Side-chain changes in a minibinder for a host attachment protein

The target was the host attachment protein of an Acidobacteriota bacterium.

Target sequence: MNHKVGIWIDHKKAVIVSASAGGVTAKTLESEVGPHARYSGPHDSGGEKKYEDRHDQHLDQYYDEVISQLGQPEALLIFGPGEAKLQLRERLSRSKILYERIVGIETTDKLTDPQIVAKVKEHYGIER

Starting binder: SRLAIERALYRAGLARAYYRGQMRRVANTNAPNAFEQWLGYRRQYRRARREYYRYDAMLRRLQ

Predicted complex (target, then binder):
């Protein structure tokens, strides 16, 4: 059995479901949400811009950590609410091999971990 | 002039909010071209955000 992956992702966590001959496992990675506190320094937009840029950098680091955990799967299913799935897809474009192995991008509501595993199994036709 | 810069800042702020909203909207669809639309709106959002901060910096230098 070849290695297949499904990822449920939002801006706070990613649940990575890996399926192979050895079975199905799941791993959760949590985003480190940096302080999105209001700027408390001098009254200028330079501070606000710095906080927005830092937030973007934390999200990029989060997506890079997720990508580092994927290994070399033959297929990637990405799903979840909001923009995180598209942000991850854009970040994956730096890896031609992984990017070309994306088999689906789907909008879902927030799901529990068992629901996430079940969705990945159903997508790949994996018997319970 | 200060007034012209204030008007440009206001309009850049409106564009910034509009394109940010469009990014969120298309991300919640299952349309086949949602990713390409999202990328297009993100480009416009980033342009508007850059202009917003540019005009705000100009106003601060006039004070």
């Amino acid at each position: 059995m070849n290695h297949k992956v499904g990822i449920w992702i939002d801006h706070k966590k990613a649940v990575i479901v890996s399926a192979s001959a050895g079975g199905v496992t799941a791993k959760t990675l949590e985003s480190e949400v940096g302080p999105h506190a209001r700027y408390s320094g001098p009254h200028d937009s330079g501070g606000e811009k710095k906080y927005e840029d830092r937030h973007d950098q934390h999200l990029d680091q989060y997506y890079d950590e997720v990508i580092s955990q994927l290994g070399q799967p033959e297929a990637l299913l990405i799903f979840g609410p909001g923009e995180a799935k598209l942000q991850l897809r854009e970040r994956l474009s730096r890896s031609k091999i992984l990017y070309e192995r994306i088999v689906g991008i789907e909008t879902t509501d927030k799901l529990t971990d068992p629901q996430i595993v079940a969705k990945v199994k159903e997508h790949y036709g994996i018997e319970r | 002039s200060r007034l012209a810069i204030e008007r440009a800042l206001y309009r850049a702020g409106l564009a910034r909010a509009y394109y940010r909203g469009q990014m969120r909207r298309v991300a919640n669809t299952n349309a086949p071209n949602a990713f390409e639309q999202w990328l297009g709106y993100r480009r416009q959002y980033r342009r508007a955000r850059r202009e917003y901060y540019r005009y705000d910096a100009m106003l601060r230098r006039l004070q």

All structures and binding effects described here were computed, not measured.

The first round, Ala27→Arg + Arg42→Tyr, gave a far poorer predicted binder. Ala27, in the binder's first helix, had rested against target Glu83 and made backbone hydrogen bonds to Lys85 and Thr107. Arg42, in the second helix, had formed a salt bridge with target Glu90. The variant could not be placed reliably on the target, so crowding at 27 and lost charge at 42 were only possible causes. The starting design remained the template.

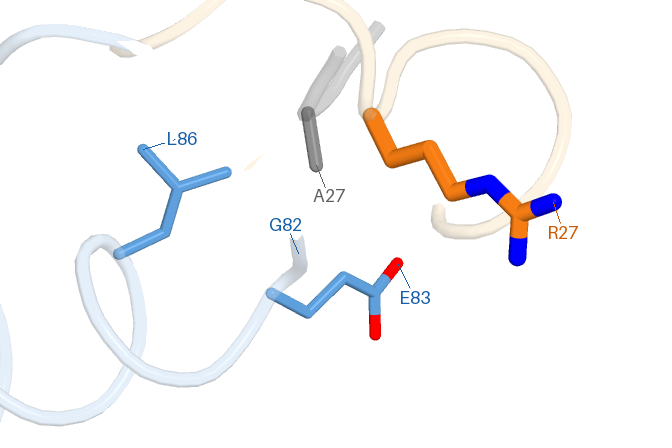
Ala27→Arg near target Gly82, Glu83 and Leu86, with the old side chain gray, the new one orange and target residues blue. Each close-up shows one of several predicted models, with close polar atoms joined by dashes; only those that persist from model to model count as bonds in the text.

Arg49→Glu + Ala57→Leu ranked worse. Binder Arg49, in the second helix, had paired with target Asp56, whereas the glutamate lay near the like charge of target Glu52. Binder Arg16 and Tyr53 also lost their bonds to Glu52, suggesting that an acid disturbed this acidic patch. Leu57 found no lasting contact.

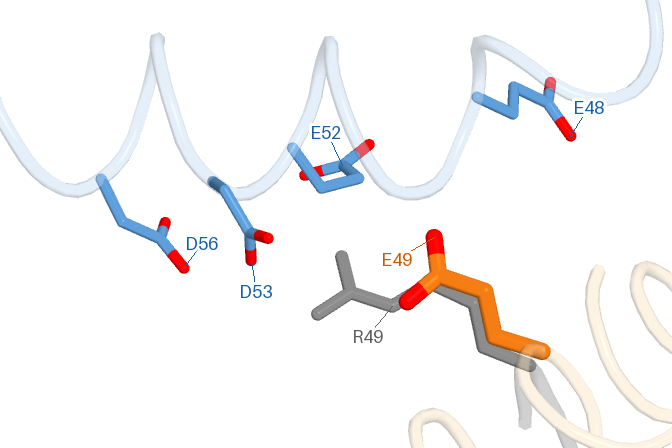
Arg49→Glu near target Glu48, Glu52, Asp53 and Asp56.

Ala27→Pro reduced predicted binding. Proline added contact with target Gly82 and Leu86 but gave up the backbone hydrogen bond to Lys85, while binder Asn28 and Thr29 lost their bonds to Gly82 and Thr107. The rigid ring probably distorted the end of the helix.

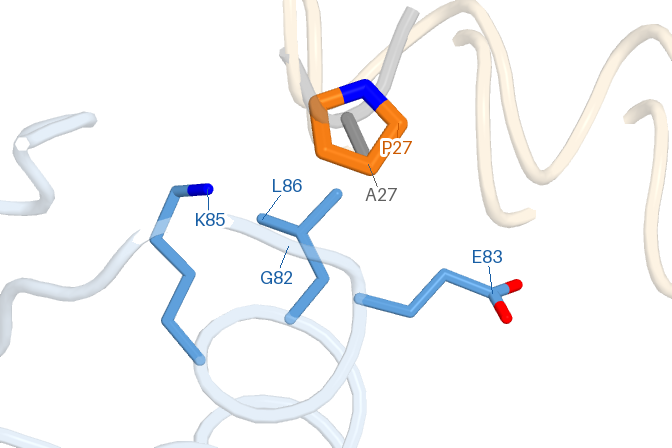
Ala27→Pro near target Gly82, Glu83, Lys85 and Leu86.

With Leu39→Phe + Arg60→Trp, predicted binding was essentially unchanged. In the second helix, phenylalanine lay against target Glu90 as leucine had. Tryptophan abandoned the arginine's hydrogen bond to the backbone of target His43, which therefore seemed dispensable.

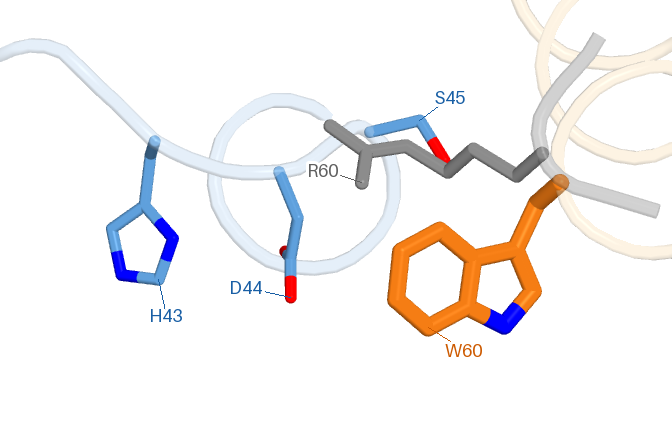
Arg60→Trp near target His43, Asp44 and Ser45.

Arg24→His + Tyr53→Gln was computed to be unfavorable. Binder position 24, in the first helix, only grazed target Glu83 with either residue. Tyr53, in the second, had covered target Ser45 and Lys49 and hydrogen-bonded to Glu52, but glutamine retained only the Lys49 contact. Losing the ring's broad surface was the likelier cause.

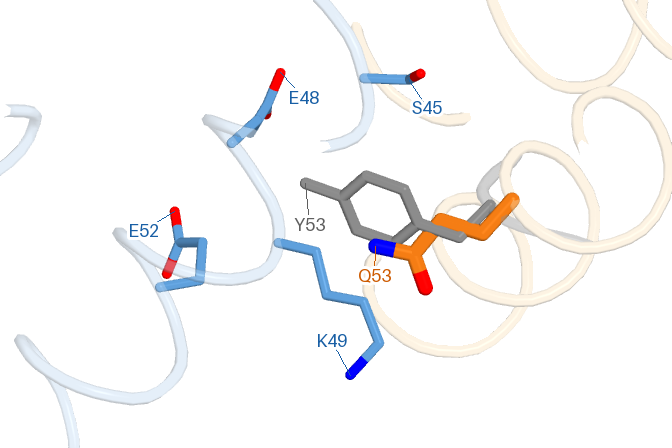
Tyr53→Gln near target Ser45, Glu48, Lys49 and Glu52.

Asn30→Asp + Arg49→Ser ranked about level with the template. In the binder's loop, aspartate preserved the hydrogen bonds to target Thr107, although Ala27 and Thr29 lost theirs. Serine dropped the salt bridge to target Asp56, suggesting that binder position 49 could do without a positive charge.

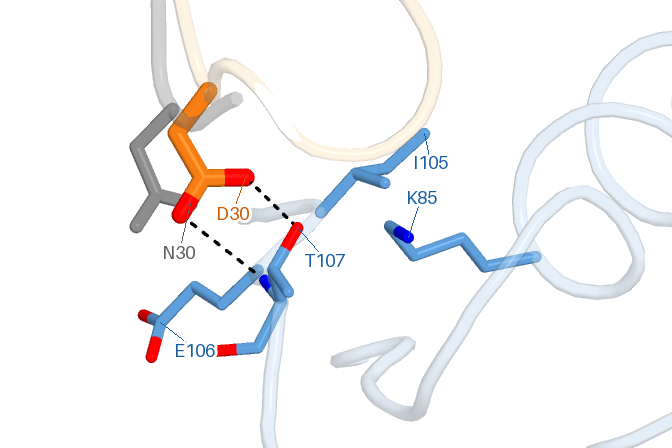
Asn30→Asp near target Lys85, Ile105, Glu106 and Thr107.

The predicted effect of Trp38→Ser + Asp56→Asn was strongly negative. Trp38, in the binder's second helix, had spread over target Leu86 and Gln87 and donated a hydrogen bond to Glu83; serine scarcely reached Leu86. Binder Asn56 still touched target Ser45 but lacked the aspartate's hydrogen bond. The missing indole was the larger loss and probably the costlier one.

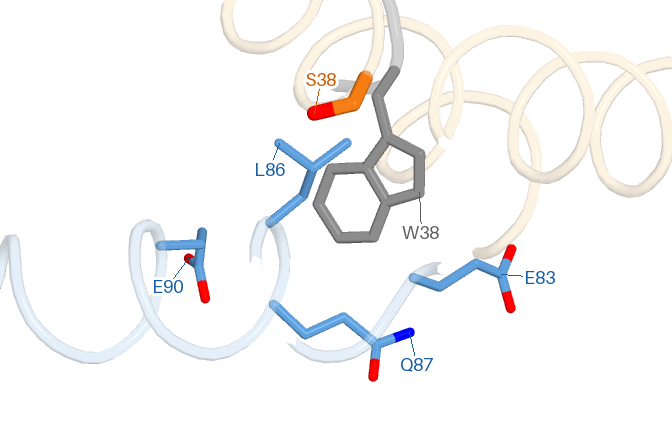
Trp38→Ser near target Glu83, Leu86, Gln87 and Glu90.

Asn28→Arg + Asp56→Ala produced a better predicted binder, which became the template. Each change removed a hydrogen bond, to the target's Gly82 backbone and Ser45 respectively, and the new side chains only brushed the target. Binder Asn30 settled against Thr107, but the contacts did not readily explain the gain. Both changes made the binder more positive, which may have suited the acidic target surface.

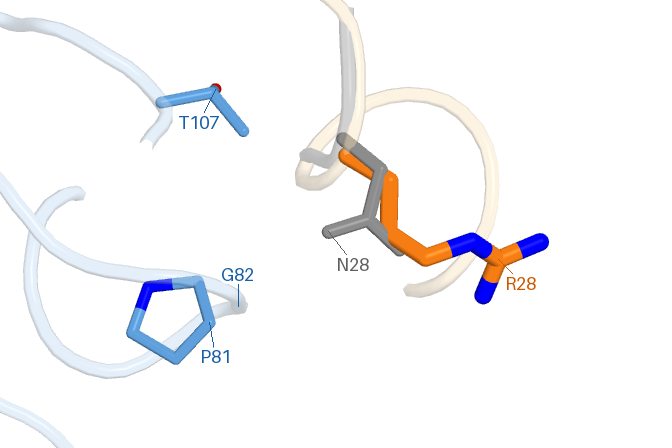
Asn28→Arg near target Pro81, Gly82 and Thr107.

Arg60→Met made no appreciable difference to predicted binding. In the new template, the arginine hydrogen-bonded to target Ser45, which methionine merely skimmed. An exposed bond near the binder's end may be worth little, since water can replace it.

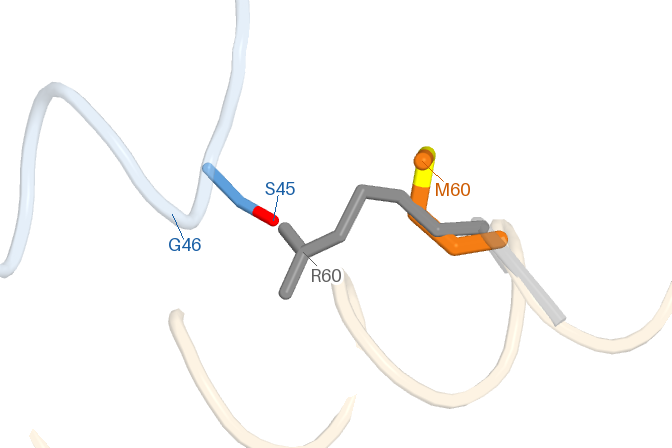
Arg60→Met near target Ser45 and Gly46.

Predicted binding was reduced by Arg16→Pro + Thr29→Met. Binder Met29 kept the loop's backbone hydrogen bond to target Thr107. Pro16, however, removed the salt bridges to target Glu48 and Glu52 and put a helix breaker inside the first helix. Either effect could have contributed.

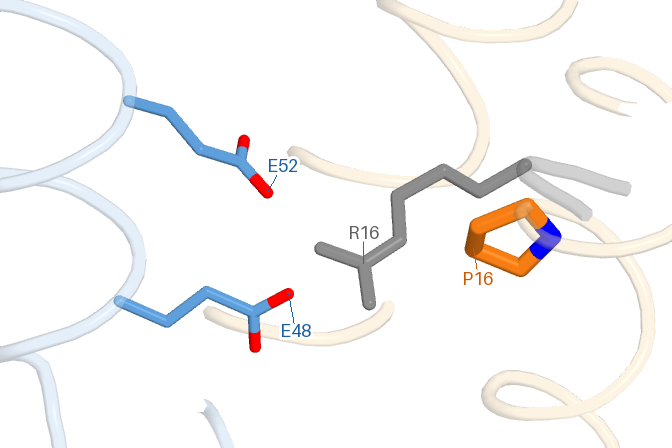
Arg16→Pro near target Glu48 and Glu52.

Tyr53→Gly + Ala56→Ser ranked below the template. The tyrosine had lain across target Ser45, Glu48, Lys49 and Glu52, and neither new residue held a steady contact. Binder Arg16 also lost its bridge to Glu52. As with glutamine, the ring was apparently missed, and glycine may also have loosened the helix.

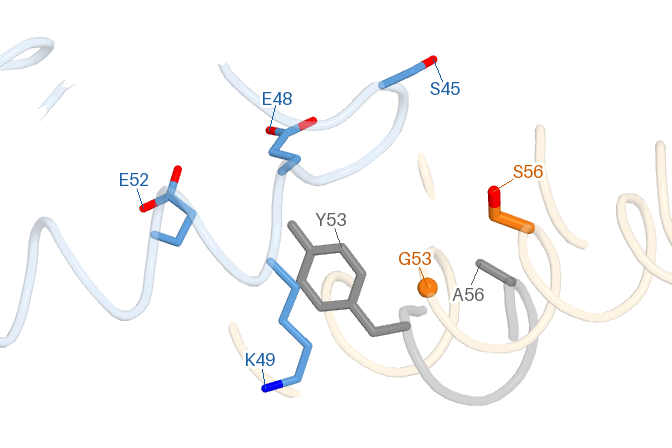
Tyr53→Gly + Ala56→Ser near target Ser45, Glu48, Lys49 and Glu52.

Ala27→Gly + Leu39→Ile was computed to be neutral. Glycine lost contact with target Glu83 and Thr107 but, unlike proline, kept the backbone bond to Lys85, while binder Asn30 gained a hydrogen bond to Thr107. Isoleucine, like leucine in this template, only grazed target Glu90. Small size and backbone geometry seemed to matter more at 27 than the methyl group.

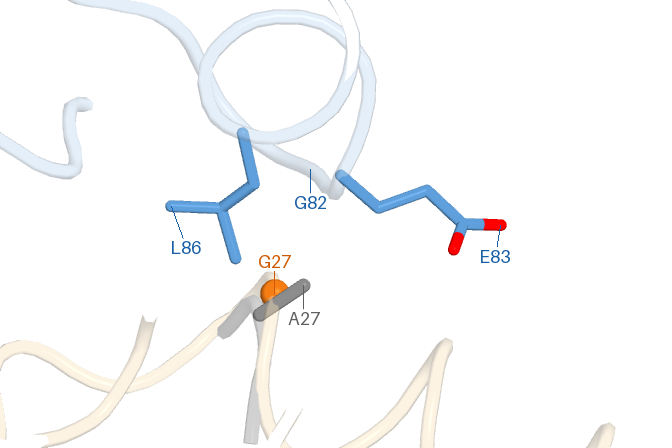
Ala27→Gly near target Gly82, Glu83 and Leu86.

Trp38→Met ranked far worse. Methionine still met target Leu86 but lost Gln87 and the hydrogen bond to Glu83, and binder Ala27 lost its bond to Thr107. Made alone, this change pointed to tryptophan as an anchor, since a flexible hydrophobic chain supplied neither its flat surface nor its NH donor.

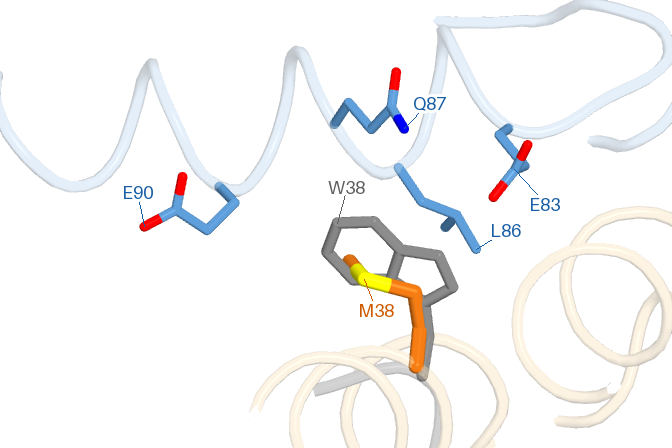
Trp38→Met near target Glu83, Leu86, Gln87 and Glu90.

Predicted binding improved with Gln22→Met + Tyr53→Phe, and both were carried into the template. Binder position 22, in the first helix, had no stable target contact before or after. Phenylalanine stayed against target Ser45, Glu48 and Lys49 without the hydrogen bond to Glu52, and binder Arg49 lost its bridge to target Asp56. The ring thus appeared to matter more than the hydroxyl, although the gain could not be assigned to either change.

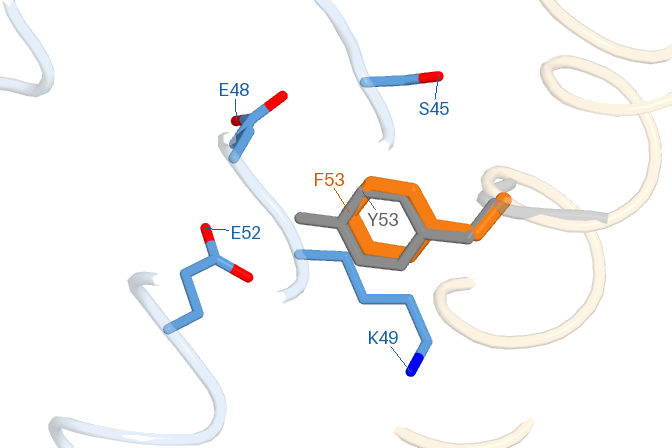
Tyr53→Phe near target Ser45, Glu48, Lys49 and Glu52.

Tyr52→Phe left predicted binding much as it was. Binder Tyr52, in the second helix, had only fleeting contact with target Glu48, and phenylalanine was similarly peripheral to Ser45 and Glu48. The hydroxyl apparently contributed little.

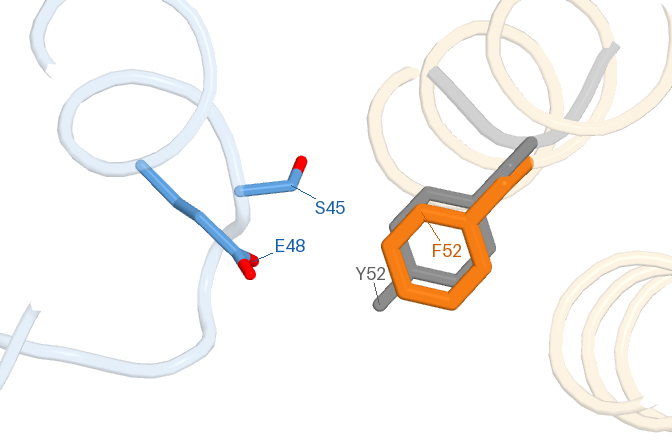
Tyr52→Phe near target Ser45 and Glu48.

Asn30→His + Arg60→Tyr ranked neither better nor worse. Histidine maintained the loop's contact with target Thr107 and the hydrogen bond to its backbone, although binder Ala27 lost its own bond there. Tyrosine traded the hydrogen bond to target Ser45 for a glancing touch on Asp44, again suggesting tolerance at position 60.

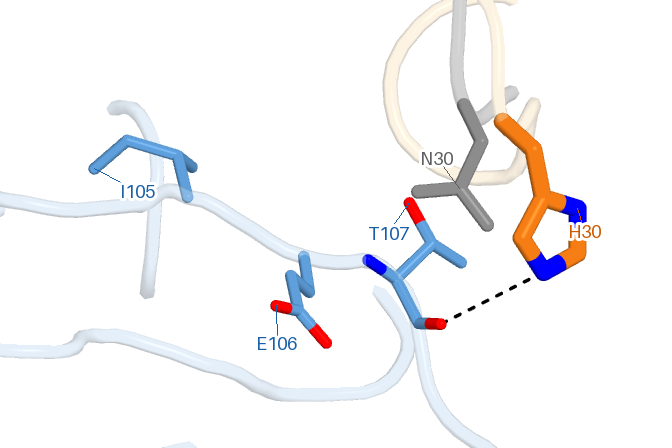
Asn30→His near target Ile105, Glu106 and Thr107.

Arg42→Lys was computed to be favorable and entered the template. Lysine preserved both the close contact and the salt bridge with target Glu90, and binder Leu39 now rested against that glutamate too. The slimmer cation may have let the helix sit more snugly.

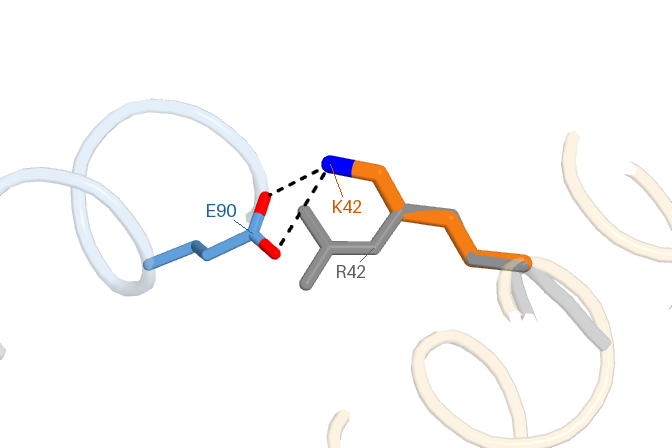
Arg42→Lys near target Glu90.

Arg28→Ser + Lys42→Tyr sharply reduced predicted binding. Serine, like arginine, only brushed target Pro81 and Thr107. Tyrosine lost the hold on target Glu90, as did binder Leu39. Both designs containing Tyr42 had ranked far worse, which implicated the lost salt bridge, though tyrosine was never tried alone.

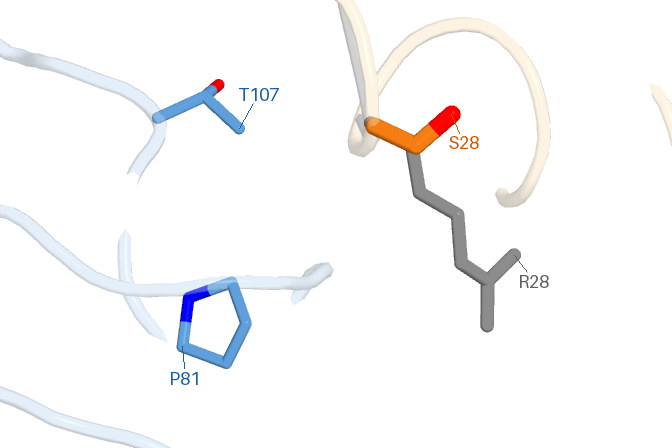
Arg28→Ser near target Pro81 and Thr107.

The best design carried Gln22→Met + Asn28→Arg + Arg42→Lys + Tyr53→Phe + Asp56→Ala. It ranked far better than the start, and its interface was predicted with confidence.

Final binder: SRLAIERALYRAGLARAYYRGMMRRVARTNAPNAFEQWLGYKRQYRRARREYFRYAAMLRRLQ

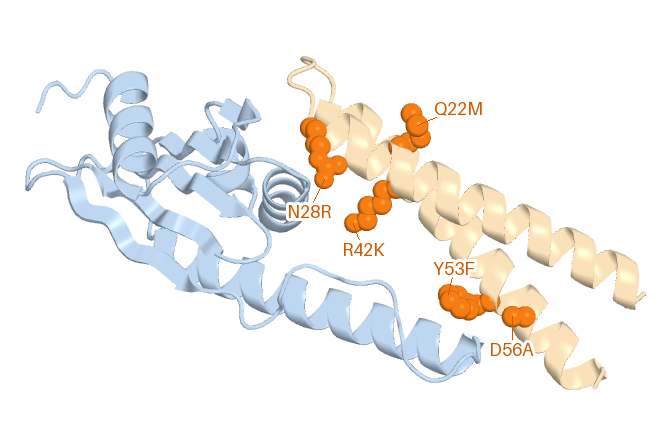
The final complex, with the target pale blue, the binder pale orange and side chains that differ from the start as orange spheres.

The predictions favor a binder that sets aromatic rings against the target's helices and positive charges against its glutamates. Binder position 38 needs tryptophan, covering target Leu86, Gln87 and Glu90 and hydrogen-bonding to Glu83. Position 42 calls for a cation opposite Glu90, preferably lysine, and position 53 for an aromatic ring over Ser45, Glu48 and Lys49, with no hydroxyl required. Binder Arg16 pairs with target Glu48 and Glu52. Binder Arg20, paired with Glu83, and Phe35, against Leu86, Arg89 and Glu90, also carry the interface but were never varied.

A small residue at binder position 27 and the following loop supply hydrogen bonds to target Lys85 and Thr107. Arg28 and Ala56 were favored as a pair, while positions 30, 39, 52 and 60 tolerated the substitutions tried. The predictions argue against replacing Trp38 and against proline at 27. From paired changes, they also caution against proline at 16, arginine at 27, tyrosine at 42, an acid at 49 and loss of the ring at 53.